Client: The site on my target, a BrnT family toxin, features an isoleucine on a strand, where a nanobody pairs backbone to backbone with it. What should I know about this pair?

The target: MTVVSGFLWDQGNWPECGKHSLSQTEIESLFEIGPSIYPDPSEHEERLRAIGKTDSGRYAFVVFVLREVDGALWIRPISARFMHAKEIRHYEQG

The starting nanobody: QVQLVESGGGLVQAGGSLRLSCAASGSNSILLVMGWYRQAPGKQRELVAAITYTGRTDYADSVKGRFTLSRDNAKNTVYLQMNSLKPEDTAVYYCNVGRGRDYWGQGTQVTVSS

Co-folded model of the target and the binder:
């Protein structure tokens, strides 16, 4: 019984999503470890942002959407990058 | 840091109802999936129900039609309405975020007498 089934990768988001040196596996690791998730303020109404550590221990920032396929929920990453110190401090404060 | 607080458990006769609540606090993060697991003595912990941020629900077969899970995204709170309770529903019910892995509440006892 699975509510989130995994990740969607296709020609529309890969390799573009990895252009800042994150692999699919490292991006996925952010979600497995347990990120903080917020609405993405850009106008794409369905977009969310995830912030947290990846399995390399670095903080990453991933914009993503949720997709429902056959009654199961999937994460579709859109963009990903590592965070710099100013962003990390802001995130850690609250 | 996310803290999970369960409430609403208790003793009820078969056929009765209970409503469990779980509030997540300490973070403004969206919790993509929140849910309930239960564990009876001598058994493995099992999924009861889960709900996504978008409102999609999934239920264990043993509770479909009797239990209803809902969530209030603004309060990061989920509610489990348990109707038509049976003695086999007796267990400690645990709230969880992260698909059964990362954060668990302390648990709330539900006891259904025959």
């Amino acid at each position: 019984m699975t509510v989130v089934s995994g990740f969607l990768w296709d020609q529309g988001n890969w390799p573009e999503c990895g252009k800042h040196s994150l692999s699919q596996t490292e991006i996925e690791s952010l979600f497995e470890i347990g990120p903080s998730i917020y609405p993405d303020p850009s106008e794409h109404e369905e977009r969310l942002r995830a912030i947290g550590k990846t399995d390399s221990g670095r903080y990453a920032f991933v914009v993503f959407v949720l997709r429902e396929v056959d009654g199961a929920l999937w994460i579709r990453p859109i963009s990903a990058r590592f965070m710099h110190a100013k962003e990390i401090r802001h995130y850690e404060q609250g | 840091q996310v803290q999970l607080v369960e409430s609403g458990g208790g003793l009820v006769q078969a056929g009765g109802s209970l409503r469990l609540s779980c509030a997540a606090s300490g973070s403004n993060s969206i919790l993509l999936v929140m849910g309930w697991y239960r564990q009876a003595p001598g058994k493995q912990r099992e999924l009861v129900a889960a709900i996504t941020y978008t409102g999609r629900t999934d239920y264990a077969d043993s509770v479909k039609g009797r239990f209803t899970l809902s969530r209030d995204n603004a309060k990061n709170t989920v509610y489990l309405q348990m109707n038509s309770l049976k003695p086999e529903d007796t267990a400690v019910y645990y709230c969880n975020v992260g698909r059964g892995r990362d954060y668990w509440g302390q648990g709330t006892q539900v006891t259904v007498s025959s």

Consultant: Every structure and outcome here comes from computation, not measurement. Numbering runs sequentially along each chain, with no antibody scheme. That isoleucine is the target's Ile37, and the binder's CDR1 meets it through Ser29, Ile30 and Leu32. Each round is compared with the template, the best design so far. Substitutions are always in the binder, and the partners they touch are the target's.

Client: The first round pairs T52S with R99L. Thr52 in CDR2 rests on target Leu73, while Arg99 in CDR3 lies against Val4 and hydrogen bonds to its backbone. Do they make a better predicted binder?

Consultant: Yes, they do, and this becomes the template. Ser52 only grazes Leu73, and Leu99 brushes Phe31, Pro35 and Ile37. Leucine may suit that greasy patch, but such light contacts explain little, and neither substitution can be credited alone.

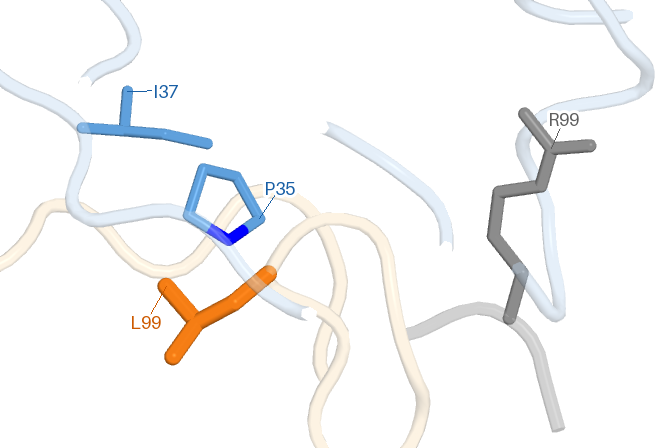
R99L near target Pro35 and Ile37, with the old binder laid onto the new pose, the old side chain gray, the new one orange and target residues blue. Throughout, dashed lines are the polar contacts of just the one model drawn; the description keeps to bonds found in a majority of the models.

Client: Next is I30L. Ile30 makes the backbone hydrogen bond with target Ile37 and nestles against Ile37, Tyr38 and Pro39. If this variant were made, would it be expected to lose grip?

Consultant: Yes, its predicted grip loosens sharply, so the template stays. No reliable binding arrangement emerges. Isoleucine branches next to the backbone and favors an extended strand, so leucine may support the pairing less well.

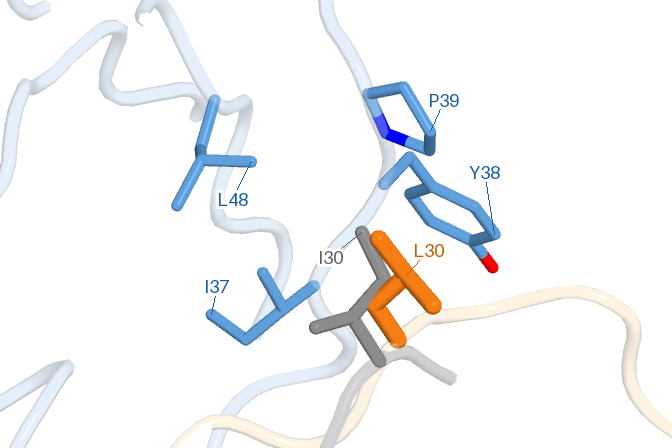
I30L with target Ile37, Tyr38, Pro39 and Leu48.

Client: Take I30H, at that same contact with Ile37, Tyr38 and Pro39. Is predicted binding better, or not?

Consultant: Not. It's far worse, and we keep Ile30. The binder's placement is again uncertain. A flat, polar ring is probably a poor substitute for a compact hydrocarbon on this surface.

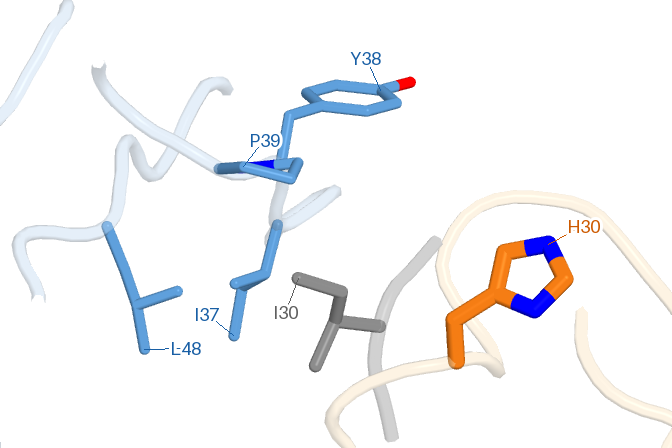
I30H laid onto the earlier design's pose, by target Ile37, Tyr38, Pro39 and Leu48.

Client: Gly98 in CDR3 has no lasting contact with the target. Does G98Y improve predicted binding?

Consultant: Yes, it does, and Tyr98 joins the template. It settles against target Val4. The ring likely covers hydrophobic surface that glycine, having no side chain, leaves open.

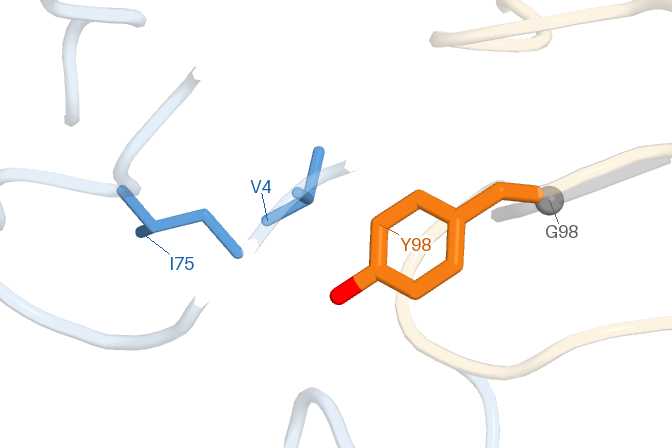
G98Y with target Val4 and Ile75.

Client: Arg101, also in CDR3, leans on target Gly34. Would an R101N variant be expected to lose grip?

Consultant: No, its predicted grip stays about the same, and the template is unchanged. Asn101 skims the target from Phe31 through Gly34. Arginine's length and charge seem to add little here.

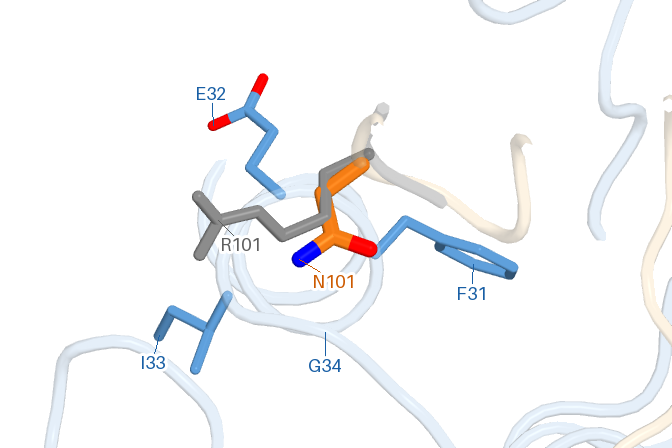
R101N beside target Phe31, Glu32, Ile33 and Gly34.

Client: Leu32 in CDR1 sits against target Ile37, Phe64 and Leu66. Is predicted binding better after L32V, or not?

Consultant: Not. It's much worse, so Leu32 stays. Val32 still meets Ile37 and Leu66 but loses Phe64. Being hydrophobic is apparently not enough, as the side chain also needs the reach to fill this patch.

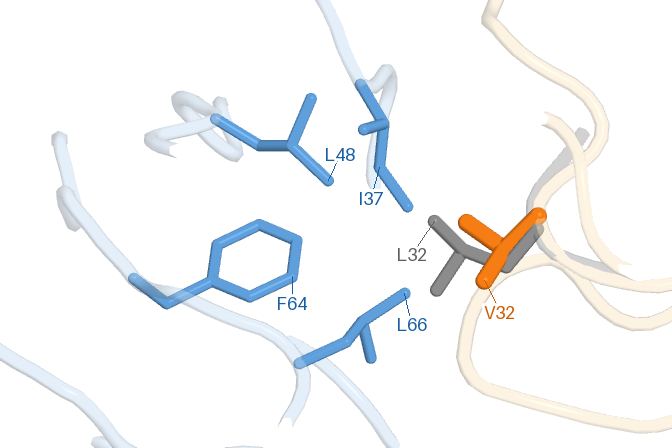
L32V with target Ile37, Leu48, Phe64 and Leu66.

Client: This round combines A50K, G100L and R101L. Ala50 in CDR2 touches target Thr2, Gly100 grazes Phe31, Glu32 and Pro35, and Arg101 rests on Gly34. Do they make a better predicted binder?

Consultant: No, a far worse one, and none is kept. The prediction gives no dependable pose. Larger side chains at 50 or 100 could crowd the interface, but the three effects can't be separated.

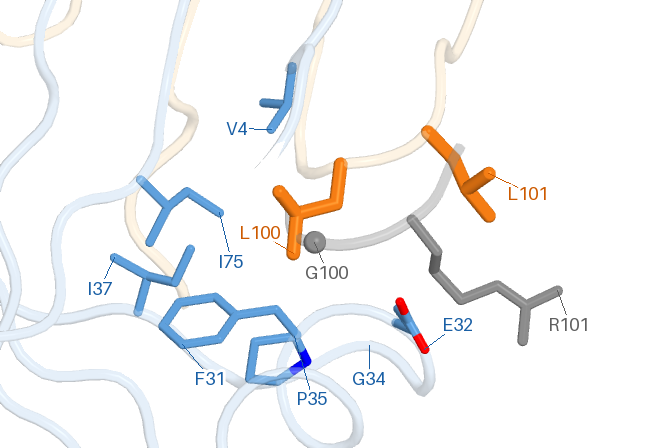
G100L and R101L, with target residues including Phe31, Glu32, Gly34 and Pro35.

Client: Now I30L comes with I51V and D58L. Ile30 holds the target's Ile37 to Pro39 stretch. In CDR2, Ile51 brushes Thr2, and Asp58 touches Met1 and hydrogen bonds to Thr2's backbone. Would this variant be expected to lose grip?

Consultant: Yes, its predicted grip loosens, and the template stands. Leu30 keeps the backbone bond and touches Ile37 and Pro39, but misses target Tyr38. Val51 makes no stable contact, and Leu58 lies on Val3. The binder's framework Tyr37 and Leu47 also engage the target's N-terminus, while its Arg101 leaves Gly34. So leucine at 30 can pair with the strand, perhaps with a poorer fit, though its share of the loss is unclear.

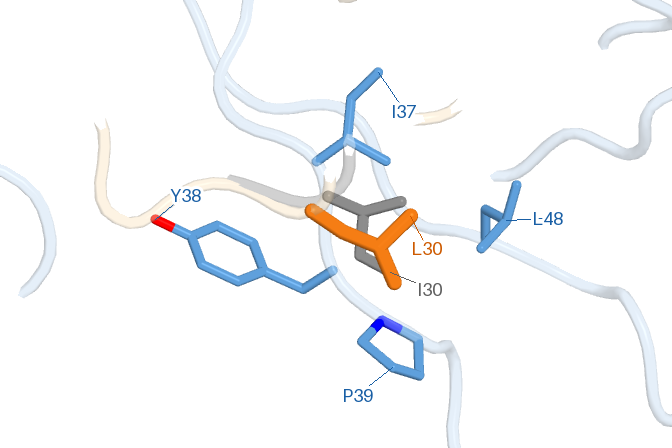
I30L in the combined variant, with target Ile37, Tyr38, Pro39 and Leu48.

Client: Consider S29N with I30K. Ser29 lies against target Ser36 and hydrogen bonds to Ile37's backbone, next to Ile30's pairing. Is predicted binding better, or not?

Consultant: Not. It's far worse, with no trustworthy pose, and both are dropped. Lysine puts a charge on a largely nonpolar surface, and asparagine may disturb serine's hydrogen bond. Either could be responsible.

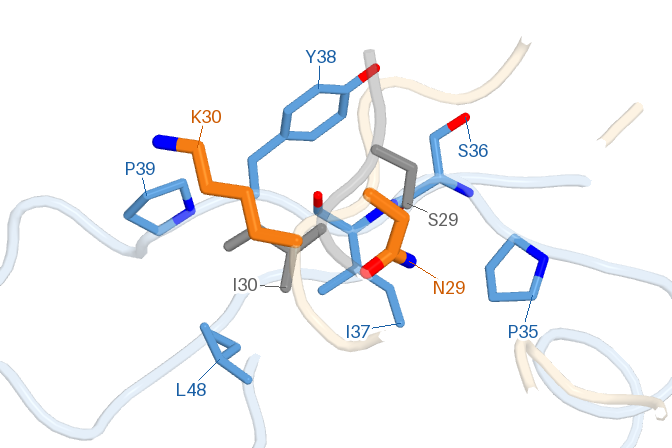
S29N and I30K laid onto the earlier design's pose, with target Pro35 through Pro39 and Leu48.

Client: Arg56 in CDR2 lies against target Glu68, forms a salt bridge with it, and hydrogen bonds to Gly71's backbone. Does R56K make a better predicted binder?

Consultant: No, it's about the same, so Arg56 remains. Lys56 keeps the salt bridge and touches Thr2, giving up the Gly71 bond. Either positive side chain seems able to serve Glu68.

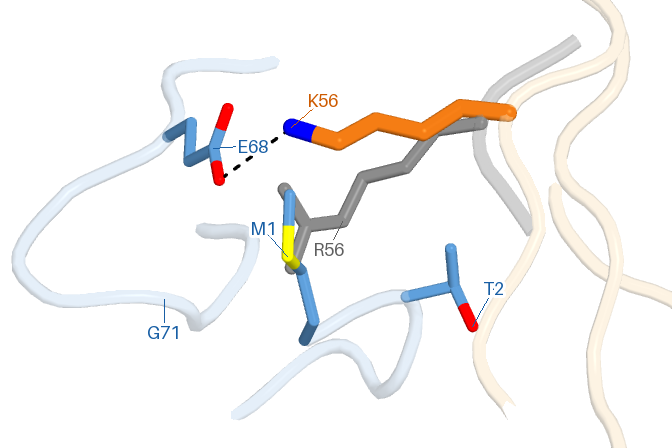
R56K with target Met1, Thr2, Glu68 and Gly71.

Client: Next come S29I, I30H and L32I together. Ser29 and Ile30 bond to target Ile37's backbone, and Leu32 covers Ile37, Phe64 and Leu66. Would this variant be expected to lose grip?

Consultant: Yes, its predicted grip loosens greatly, and the template holds. The binder finds no convincing position. I30H does similar damage alone, so this says little about the other two.

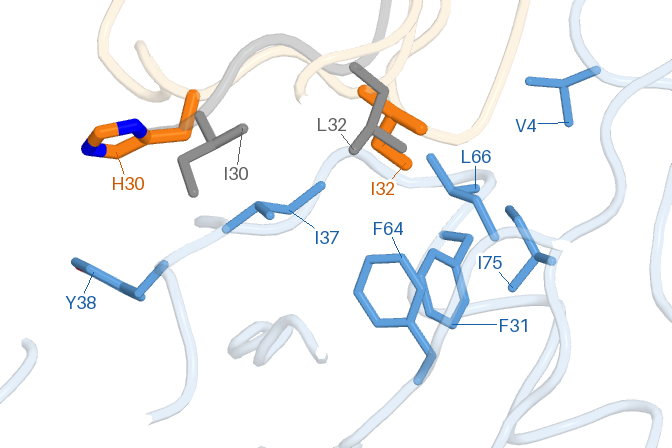
L32I and I30H, with target residues including Ile37, Tyr38, Phe64 and Leu66.

Client: This round has D58E, L99N and R101N. In the template, Asp58 contacts target Met1 and Thr2, Leu99 rests on Ile37, and Arg101 on Gly34. Is predicted binding better, or not?

Consultant: Better, yes, and all three enter the template. Glu58 grazes Val3, Asn99 still lies on Ile37, and Asn101 meets Glu32. The binder's Ala50 also gains contact with target Val3. These shifts don't clearly explain the gain. R101N is neutral alone, which points to the other two or to the combination.

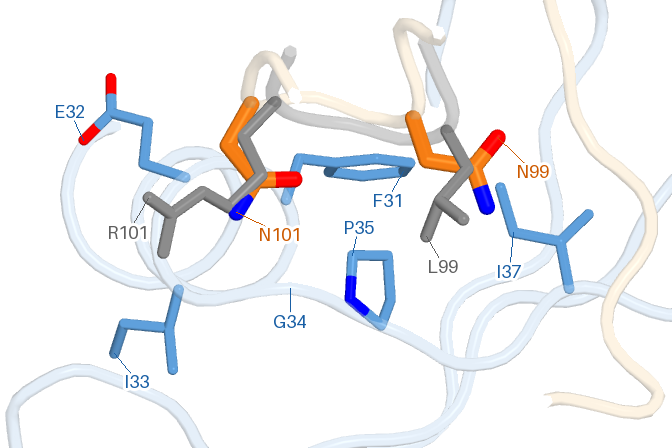
L99N and R101N with target Phe31 through Pro35 and Ile37.

Client: Glu58 now makes only glancing contact with target Val3. Does E58W make a better predicted binder?

Consultant: Yes, it does, and Trp58 is carried forward. It lies across Val3 and Leu73 and hydrogen bonds to Gly71's backbone. The binder's Tyr53 gains target Leu48 and its Tyr98 gains Ile75, while its Arg56 lets go of Gly71 and Leu73. Tryptophan probably suits this spot because it offers both a broad nonpolar face and a hydrogen bond donor.

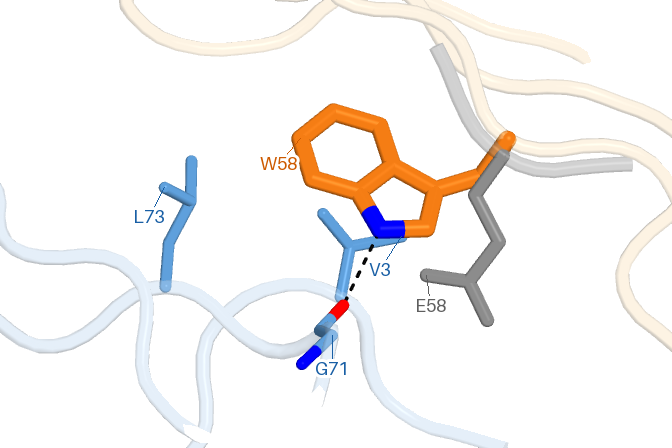
E58W with target Val3, Gly71 and Leu73.

Client: Gly100 just brushes target Phe31 and Glu32. If the G100H variant were made, would it be expected to lose grip?

Consultant: Yes, its predicted grip loosens a great deal, so Gly100 stays. His100 finds no consistent partner, and the binder's Asn99 comes off target Ile37. The loop may need glycine's flexibility or small size, which would also fit the round containing G100L.

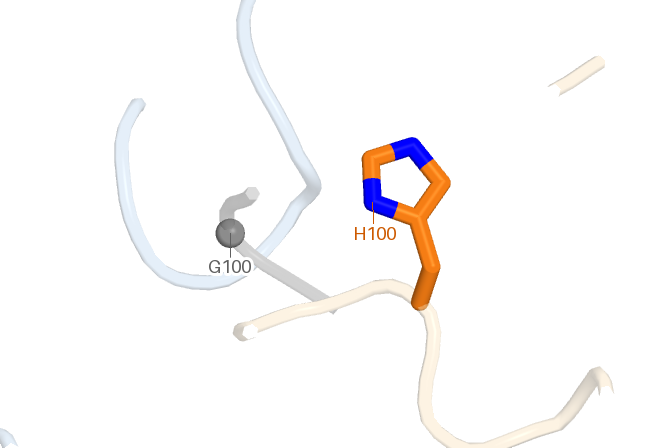
G100H with the old binder laid onto the new pose and no target residue near enough to draw.

Client: Take N28D, Y98R and N99D. Asn28 in CDR1 grazes target Tyr38, Tyr98 covers Val4 and Ile75, and Asn99 rests on Ile37. Is predicted binding better, or not?

Consultant: Not. It's much worse, and none is adopted. Asp28 gains packing and a hydrogen bond with Tyr38, and the binder's Arg56 settles against Glu68. But Arg98 keeps only Val4, and Asp99 merely skims Gly34, Pro35 and Ile37. Charges on that hydrophobic surface may outweigh the gains, though no substitution is isolated.

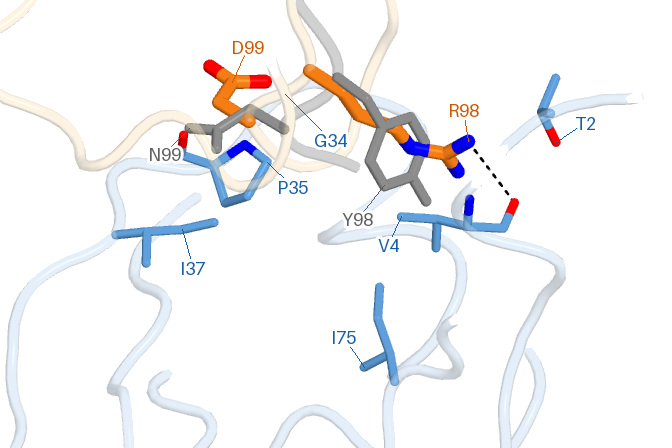
Y98R and N99D, with target residues including Val4, Pro35, Ile37 and Ile75.

Client: Back to Leu32, on target Ile37, Phe64 and Leu66. Does L32T make a better predicted binder?

Consultant: No, a far worse one, and Leu32 is retained. No credible pose results. Threonine is short like valine and adds a hydroxyl, so it likely underfills the patch while bringing polarity into it.

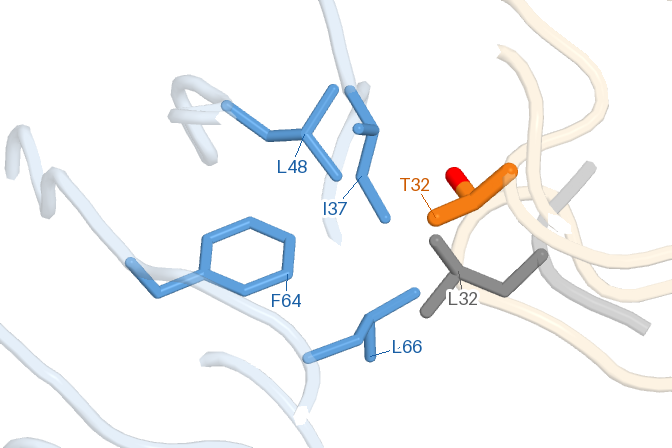
L32T with target Ile37, Leu48, Phe64 and Leu66.

Client: Which design is best overall?

Consultant: The template from the E58W round. It differs from the start by T52S, D58W, G98Y, R99N and R101N, and is predicted to bind far better, with a confidently modelled interface.

Its sequence: QVQLVESGGGLVQAGGSLRLSCAASGSNSILLVMGWYRQAPGKQRELVAAISYTGRTWYADSVKGRFTLSRDNAKNTVYLQMNSLKPEDTAVYYCNVYNGNDYWGQGTQVTVSS

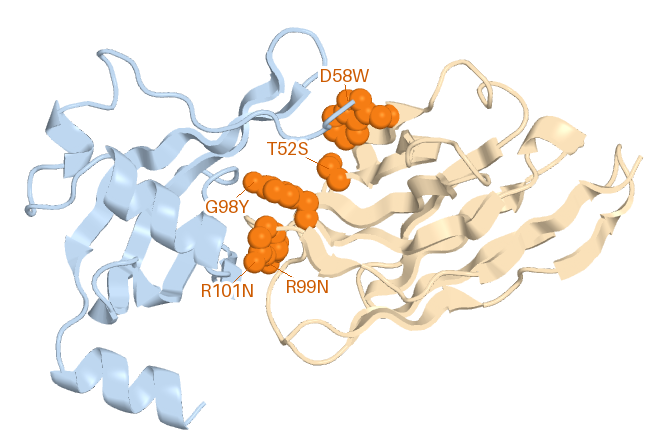
The whole final complex, with the target pale blue, the binder pale orange and side chains that differ from the start as orange spheres.

Client: So what does this target want from a binder?

Consultant: The predictions favor keeping CDR1 on the target's Ile37 strand, with Ser29 hydrogen bonding, a branched hydrophobic Ile30 pairing backbones, and Leu32 reaching Phe64 and Leu66. Around that core they favor aromatic rings on hydrophobic surface: Trp58 on Val3 and Leu73, Tyr98 on Val4 and Ile75, and the original Tyr53 on Leu48 and Leu66. Arginine or lysine at binder position 56 serves target Glu68, a neutral asparagine at 99 sits on Ile37, and 101 accepts arginine or asparagine.

They disfavor replacing Ile30, even with leucine, shortening Leu32, and adding bulk at Gly100. Less certainly, since those substitutions come in groups, they argue against lysine at 50 and against adding charges at 98 and 99.